# A nanobody against a PEP-utilising enzyme mobile domain

A tyrosine closes one helix of this target, with a glutamate just before it and a glycine turn just after. The target is a PEP-utilising enzyme mobile domain-containing protein from the Terrabacteria group, and the binder is a 118-residue nanobody, numbered sequentially rather than by an antibody scheme. All structures and outcomes here are computed predictions, untested by experiment.

Target sequence: MPVRAEQQTGNTIKGLGASPGRVTATARVLRGPEDFGQMKQGDVLVAAITTPAWTPLFALAAAVVTDVGGPLSHSSIVAREYGVPAVLGTGVATHRIHSGDVITVDGSGGVVTLP

Starting nanobody: QVQLVESGGGLVQPGGSLRLSCVASGFTISSYAMNWFRQAPGKEREFVAGVGGILGLPYYADSVKGRFTVSRDDAKNTVYLQMNSLKPEDTGVYYCKRNDRNDNEFLWGQGTQVTVSS

The predicted pose of the binder on its target:
């Protein structure tokens, strides 16, 4: 179901629930490969988009949230393969979420809850 | 009760091969992604290879592509890492890791030492 802009306000972000599961953990917003060293085990990976070079981070991530991504995207495929909850295609995650925020990712419902 | 036990490490010369095993007990590995990480002295653990839980797709760090092969045998509840063309840079403790879907806890094994030197 399409998410209207006014439904993206408040303390929730909606997107595609690409990989089921629900987890609360510390967000880590990564802009590109130069930031990969900032990722810690159990962080929520927050990115604009992911590509194959990002795959090792999925092995560390408690969940994945992206601005861009559909059902056949790299993020969707690897998140499901790794059993990592994922909310993709939010459009807004990288600027609404800041590194260090404790967020809840509901990959089954396609919802991220902010502090 | 739930654990991963790695084995198969050892001392090997450059260019040699080793096969690591990771045996799971207390759970079945089907449906879980299973990963290998390694840690050299003074460095952080780094991803080496993994195999997905749904389609079983393999994933490799660039540094090991073409030399290492990850596989799983669900009937034996075991994950393997075949390491060929070993280099001194591959030296480290190799850990097996299960990715969990529904909470932040990750299951790690205790590790097996791989030493590559002449």
């Amino acid at each position: 179901m399409p998410v209207r802009a006014e439904q993206q306000t408040g303390n929730t972000i909606k997107g595609l629930g690409a990989s089921p599961g629900r987890v609360t953990a510390t967000a880590r917003v990564l802009r590109g490969p130069e930031d990969f060293g900032q990722m810690k085990q159990g962080d929520v990976l927050v990115a604009a988009i992911t590509t194959p070079a990002w795959t090792p981070l999925f092995a560390l991530a408690a969940a994945v949230v992206t601005d861009v991504g559909g059902p056949l995207s790299h993020s969707s495929i690897v998140a499901r393969e790794y059993g990592v909850p994922a909310v993709l295609g939010t459009g807004v995650a990288t600027h609404r979420i800041h590194s260090g925020d404790v967020i809840t990712v509901d990959g089954s419902g396609g919802v991220v809850t902010l502090p | 009760q739930v654990q991963l036990v790695e084995s198969g490490g050892g001392l090997v010369q450059p260019g040699g091969s080793l096969r690591l095993s990771c045996v799971a007990s207390g759970f079945t590995i089907s449906s879980y992604a299973m990963n290998w990480f390694r840690q050299a002295p003074g460095k952080e653990r780094e991803f080496v290879a993994g195999v997905g839980g749904i389609l079983g797709l393999p994933y490799y760090a660039d540094s090991v592509k073409g030399r290492f092969t990850v596989s799983r045998d669900d009937a034996k509840n075991t994950v393997y890492l075949q390491m060929n063309s070993l280099k001194p840079e591959d030296t480290g403790v190799y850990y097996c890791k299960r990715n969990d879907r529904n909470d932040n806890e990750f299951l790690w094994g205790q590790g097996t030492q791989v030493t590559v030197s002449s």

At the start, the binder's A33, N35 and Y59 surrounded that tyrosine, target Y82, while the backbone of CDR2 hydrogen-bonded to target E81. Framework residues F37 and F47 covered the target's P56, A59 and L60. Each trial was compared with the parent, the best design up to that point. All edits were made in the binder.

## 1. D103N

The predicted effect of D103N on binding was an improvement. This CDR3 aspartate had made no lasting contact, whereas the asparagine lay against target V23 and hydrogen-bonded to the backbone of T24. A neutral amide probably settled more easily beside a hydrophobic side chain. The edit was kept.

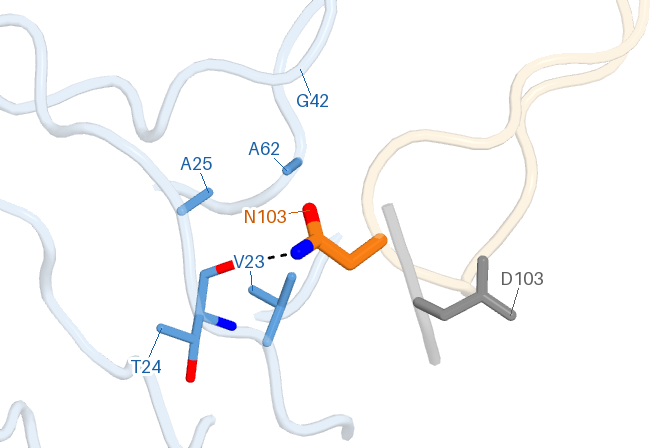
D103N near target V23 and T24, with the old side chain gray, the new one orange and the target's residues blue. Dashes in these pictures mark polar contacts in a single prediction; only those that persist from model to model count as bonds in the text.

## 2. Y59E

Once Y59E was made, the binder was predicted to grip more loosely than the parent. The CDR2 tyrosine had spanned target T55, V78, E81 and Y82, but glutamate reached only T55. It gave up a broad aromatic surface and may also have been repelled by target E81.

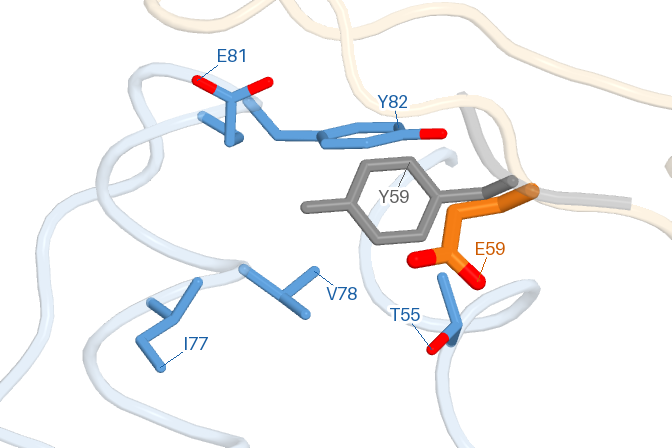
Y59E with target T55, V78, E81 and Y82.

## 3. L55N

L55N was tried, and modelled binding dropped sharply. The CDR2 leucine had rested on target E81 and bonded to it through the backbone. The variant could not be placed reliably, so its contacts are unknown. Asparagine has different backbone preferences and may have reshaped the loop.

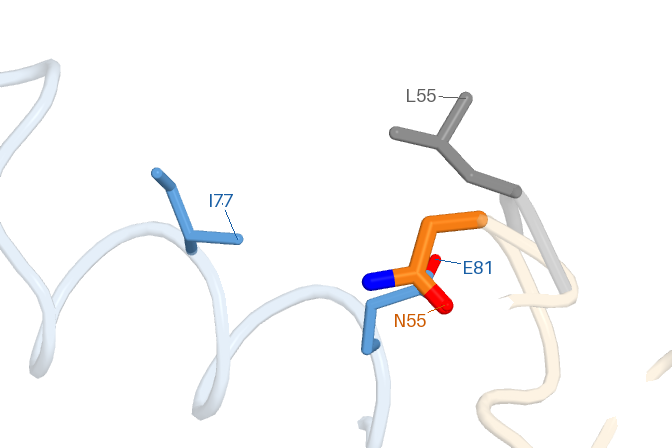
L55N, laid onto the earlier design's pose, near target I77 and E81.

## 4. L55F/K97R/F106V

L55F/K97R/F106V was predicted to weaken binding greatly. In the parent, L55 met target E81, while in CDR3 K97 bonded to the backbone of target A59 and F106 covered Q41 and L60. No dependable binding arrangement emerged, and the loss could not be traced to any single edit.

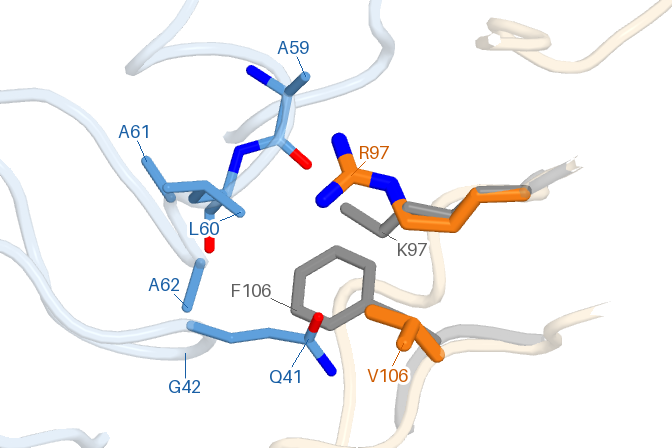
F106V and K97R, laid onto the earlier design's pose, near target Q41, A59 and L60.

## 5. N35D

For N35D, the computed effect on binding was a reduction. Like the CDR1 asparagine, aspartate touched and hydrogen-bonded to target Y82, but elsewhere binder N99 left target A59 and W108 lost its bond to Q41. A plausible cost was burying a charge where a neutral amide had served.

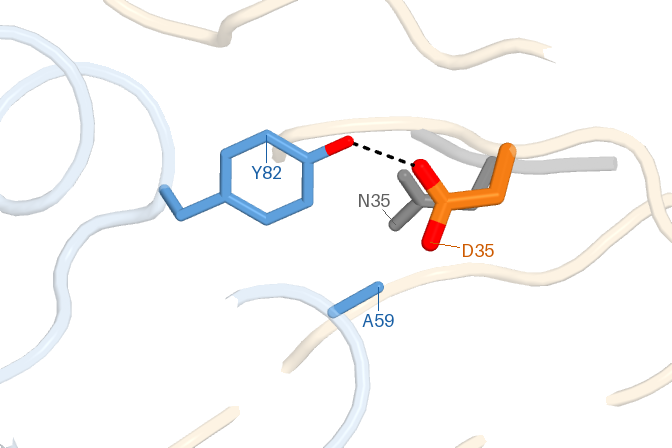
N35D with target A59 and Y82.

## 6. Y59W

With Y59W in place, the expected grip was far looser than the parent's. Tryptophan touched the same target residues as tyrosine, T55, V78, E81 and Y82, so the contacts did not explain the loss. The larger ring may simply have fitted less well.

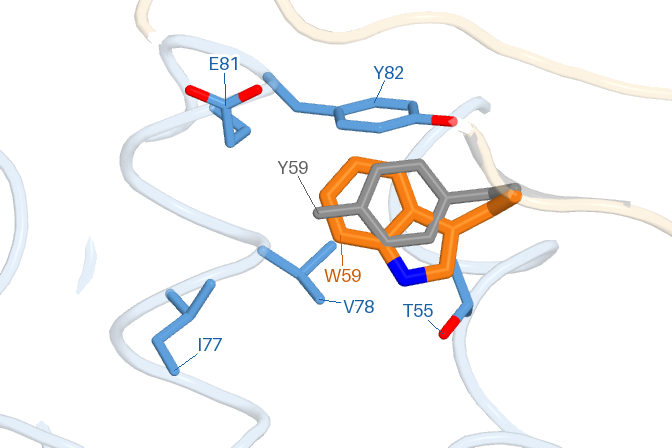
Y59W with target T55, V78, E81 and Y82.

## 7. K97S

When K97S was tried, predicted binding fell. Lysine had reached the backbone of target A59, where a carbonyl can accept a hydrogen bond from its amino group. Serine, presumably too short, made no stable contact, and binder N99 also came away from A59.

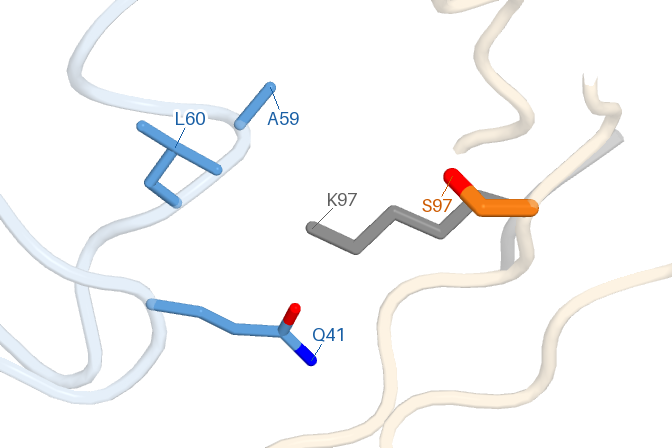
K97S near target Q41, A59 and L60.

## 8. D100T

In the calculations, D100T strengthened binding. The CDR3 aspartate had no persistent partner, and threonine only grazed target Y82 and G83. So little contact hardly explained the gain, though shedding an unpaired charge near the interface may have helped. This variant became the parent.

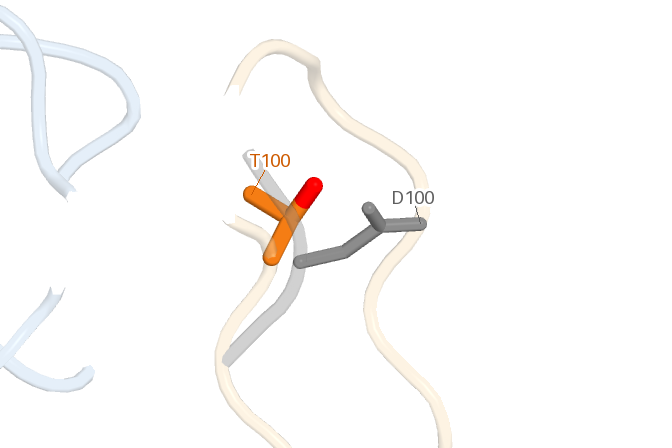
D100T, with no target residue close enough to be drawn.

## 9. G53I/I54G/G56R

The modelled effect of G53I/I54G/G56R on binding was a large reduction. All three CDR2 positions kept their backbone bonds to target E81, and side-chain contact with it passed from position 54 to 53. Binder N35 and N99, however, no longer lay against target Y82. Moving the glycines may have shifted the loop, but no edit could be singled out.

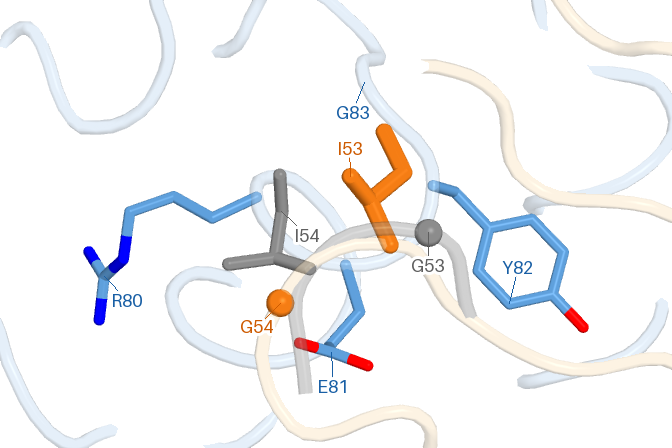
G53I and I54G with target R80, E81 and Y82.

## 10. N35S

After N35S, the binder was predicted to hold the target much more loosely. Serine merely brushed target A59 and Y82, losing the hydrogen bond and close fit that asparagine had with Y82. Together with N35D, this suggested that the position needed both reach and neutrality.

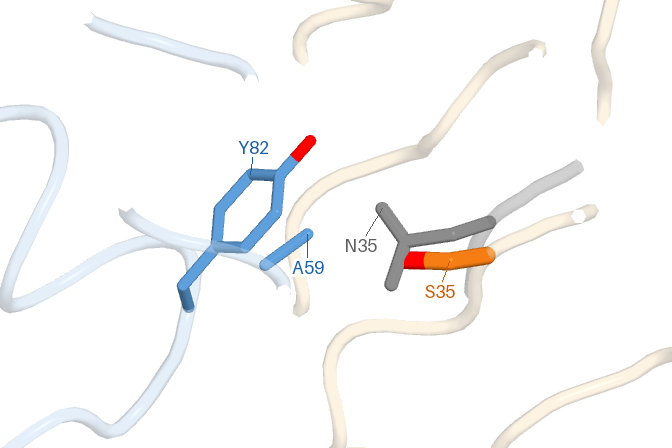
N35S near target A59 and Y82.

## 11. I54S/G56R

I54S/G56R was tried, and computed binding declined. The backbone bonds to target E81 survived, but serine lacked isoleucine's contact with that residue, and arginine formed no salt bridge to it. Either the lost nonpolar cover or the replacement of a flexible glycine could have been responsible.

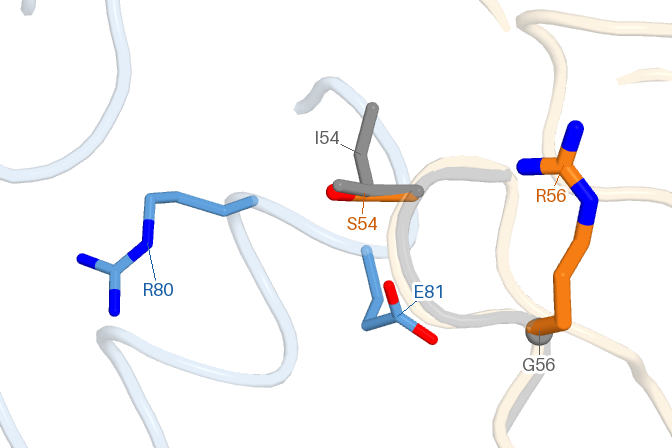
I54S and G56R near target R80 and E81.

## 12. G53I/P58K

G53I/P58K was predicted to strengthen binding. Isoleucine kept the backbone-to-backbone bond with target E81 and added side-chain contact, while binder L55 ceased to rest on E81. Position 58 stayed clear of the target as either proline or lysine, though it could have influenced the loop's shape. Both edits were carried forward, showing that G53I could be accommodated when I54 and G56 remained.

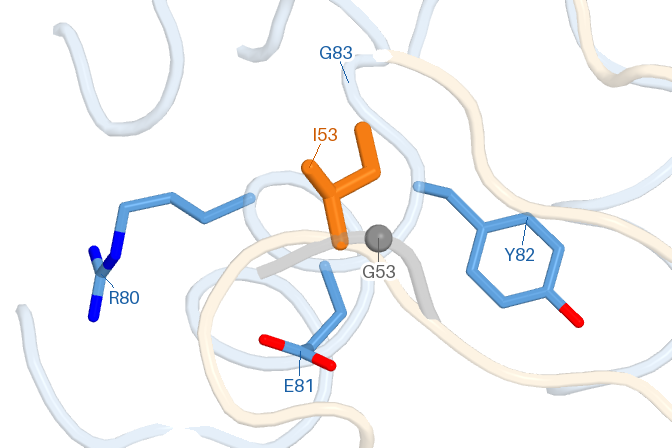
G53I with target R80, E81, Y82 and G83.

## 13. Y59V

The expected effect of Y59V was a large reduction in binding. Valine touched target T55, P56 and Y82 but not V78, and binder N35 lost its hold on Y82, bond included. New CDR2 contacts did not compensate. With smaller, larger and charged replacements all faring worse, tyrosine appeared to have the shape this spot required.

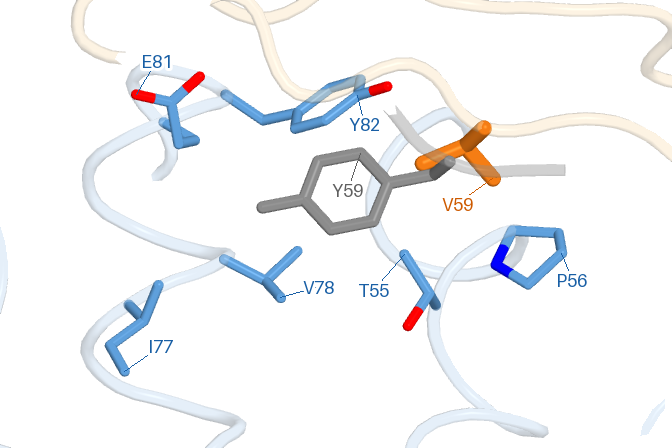
Y59V with target T55, P56, V78 and Y82.

## 14. N35F/G52S/G56F

Once N35F/G52S/G56F was made, the modelled grip was far looser. F35 lay against target A59 and Y82 but could not supply asparagine's hydrogen bond. S52 gained a bond to target E81, yet positions 56 and 57 lost their backbone bonds to it. Crowding may have distorted this region, although the edits were not separated.

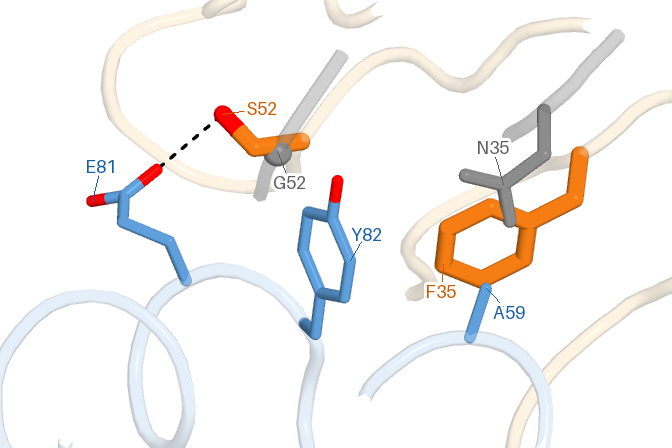
N35F and G52S with target A59, E81 and Y82.

## 15. N35T/K97R

On trying N35T/K97R, predicted binding dropped steeply. Arginine preserved lysine's bond to the backbone of target A59, whereas threonine scarcely reached Y82. The resemblance to N35S made the short side chain at 35 a likely cause, without clearing K97R.

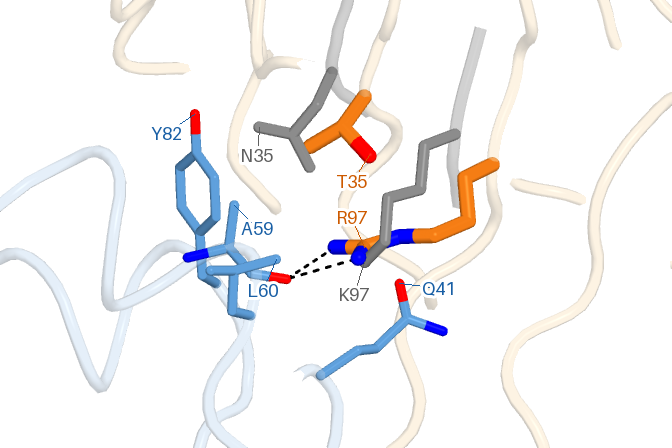
K97R and N35T near target Q41, A59 and Y82.

## 16. I53Y/L55V/N102Y

The computation had I53Y/L55V/N102Y strengthening binding. Y53 and V55 maintained their predecessors' contacts with target E81. In CDR3, where N102 had made no regular contact, tyrosine spread over target P20, G83, V84 and P85 and formed a backbone-to-backbone bond with G83. Binder I54, T100 and N104 also gained contact with target R80, V84 and A62, respectively.

Aromatic rings pack well against proline, making Y102 an attractive explanation, but it was never tested alone. All three edits passed into the parent.

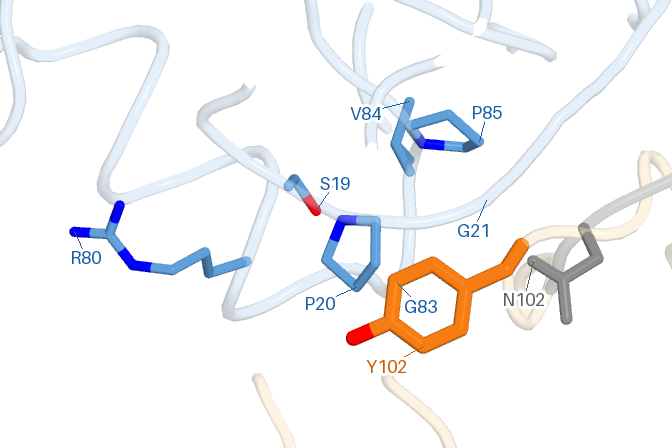
N102Y with target P20, G83, V84 and P85.

## 17. N99S

The predicted effect of N99S on binding was a large reduction. This CDR3 asparagine had leaned on target Y82 and hydrogen-bonded to its backbone, while serine only skimmed A59 and Y82. Binder T100 and Y102 both lost target V84, and the bond from Y102 to G83 disappeared. N99 therefore seemed to position the loop beyond it.

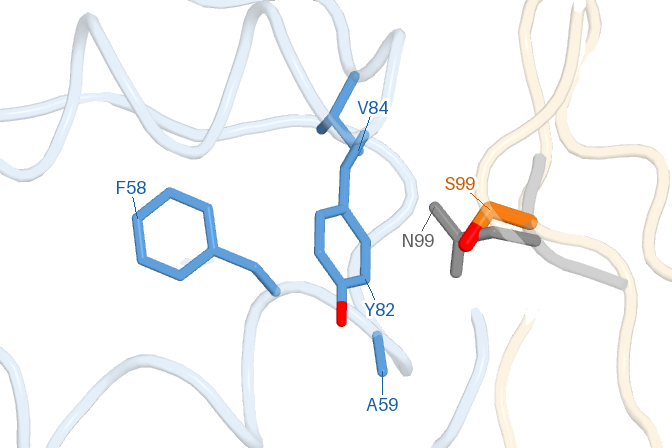
N99S near target A59, Y82 and V84.

## 18. Y53R/V55G/L57K

Carrying Y53R/V55G/L57K, the binder was expected to grip more loosely than the parent. R53 added backbone-mediated bonds with target R80 and E81, but positions 55, 56 and 57 lost their backbone bonds to E81. Neither new positive side chain formed a salt bridge with it. The loop's shape apparently mattered more than opposite charge.

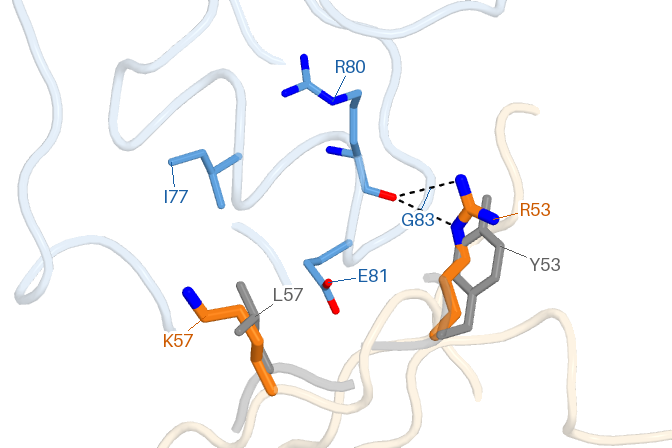
Y53R and L57K with target R80 and E81.

## What the target wants from a binder

The best design came from trial 16 and differed from the start by G53Y/L55V/P58K/D100T/N102Y/D103N. It was predicted to bind far better, with a confidently modelled interface, although the contacts first made by N103 did not persist.

Final nanobody: QVQLVESGGGLVQPGGSLRLSCVASGFTISSYAMNWFRQAPGKEREFVAGVGYIVGLKYYADSVKGRFTVSRDDAKNTVYLQMNSLKPEDTGVYYCKRNTRYNNEFLWGQGTQVTVSS

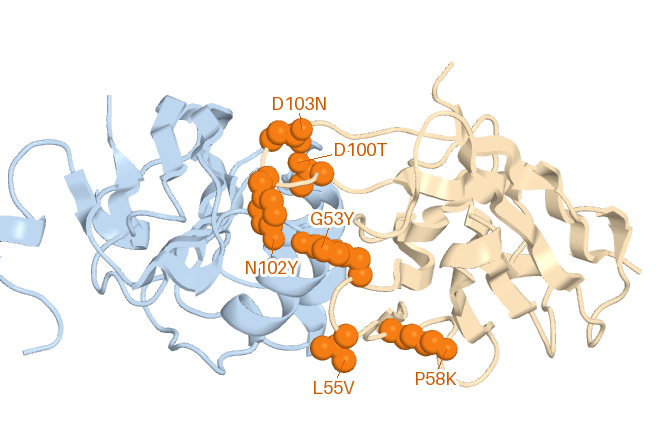
The final complex, with the target pale blue, the binder pale orange and the side chains that differ from the start as orange spheres.

Around target Y82, the predictions favored a closely fitted collar: asparagines at binder positions 35 and 99, and tyrosine at 59. Shortening either asparagine, charging position 35 or resizing position 59 was unfavorable.

At target E81, they favored hydrogen bonds from the backbone of binder residues 53 to 57, with glycine at 56 and hydrophobic or aromatic side chains around it. Position 53 accepted bulk, and 55 accepted leucine or valine but not asparagine. Every combination that put a positive residue at 53, 56 or 57 fared worse.

Around target A59 and L60, the favored design retained a long hydrogen-bond donor, K97, alongside the aromatic F37, F47 and F106, with W108 bonded to target Q41. Further along CDR3, the predictions favored neutral residues over aspartate at 100 and 103 and, with less certain credit, tyrosine at 102 over the target's P20 and P85. Above all, they argued against adding peripheral contacts at the expense of the hydrogen bonds to target E81 and Y82.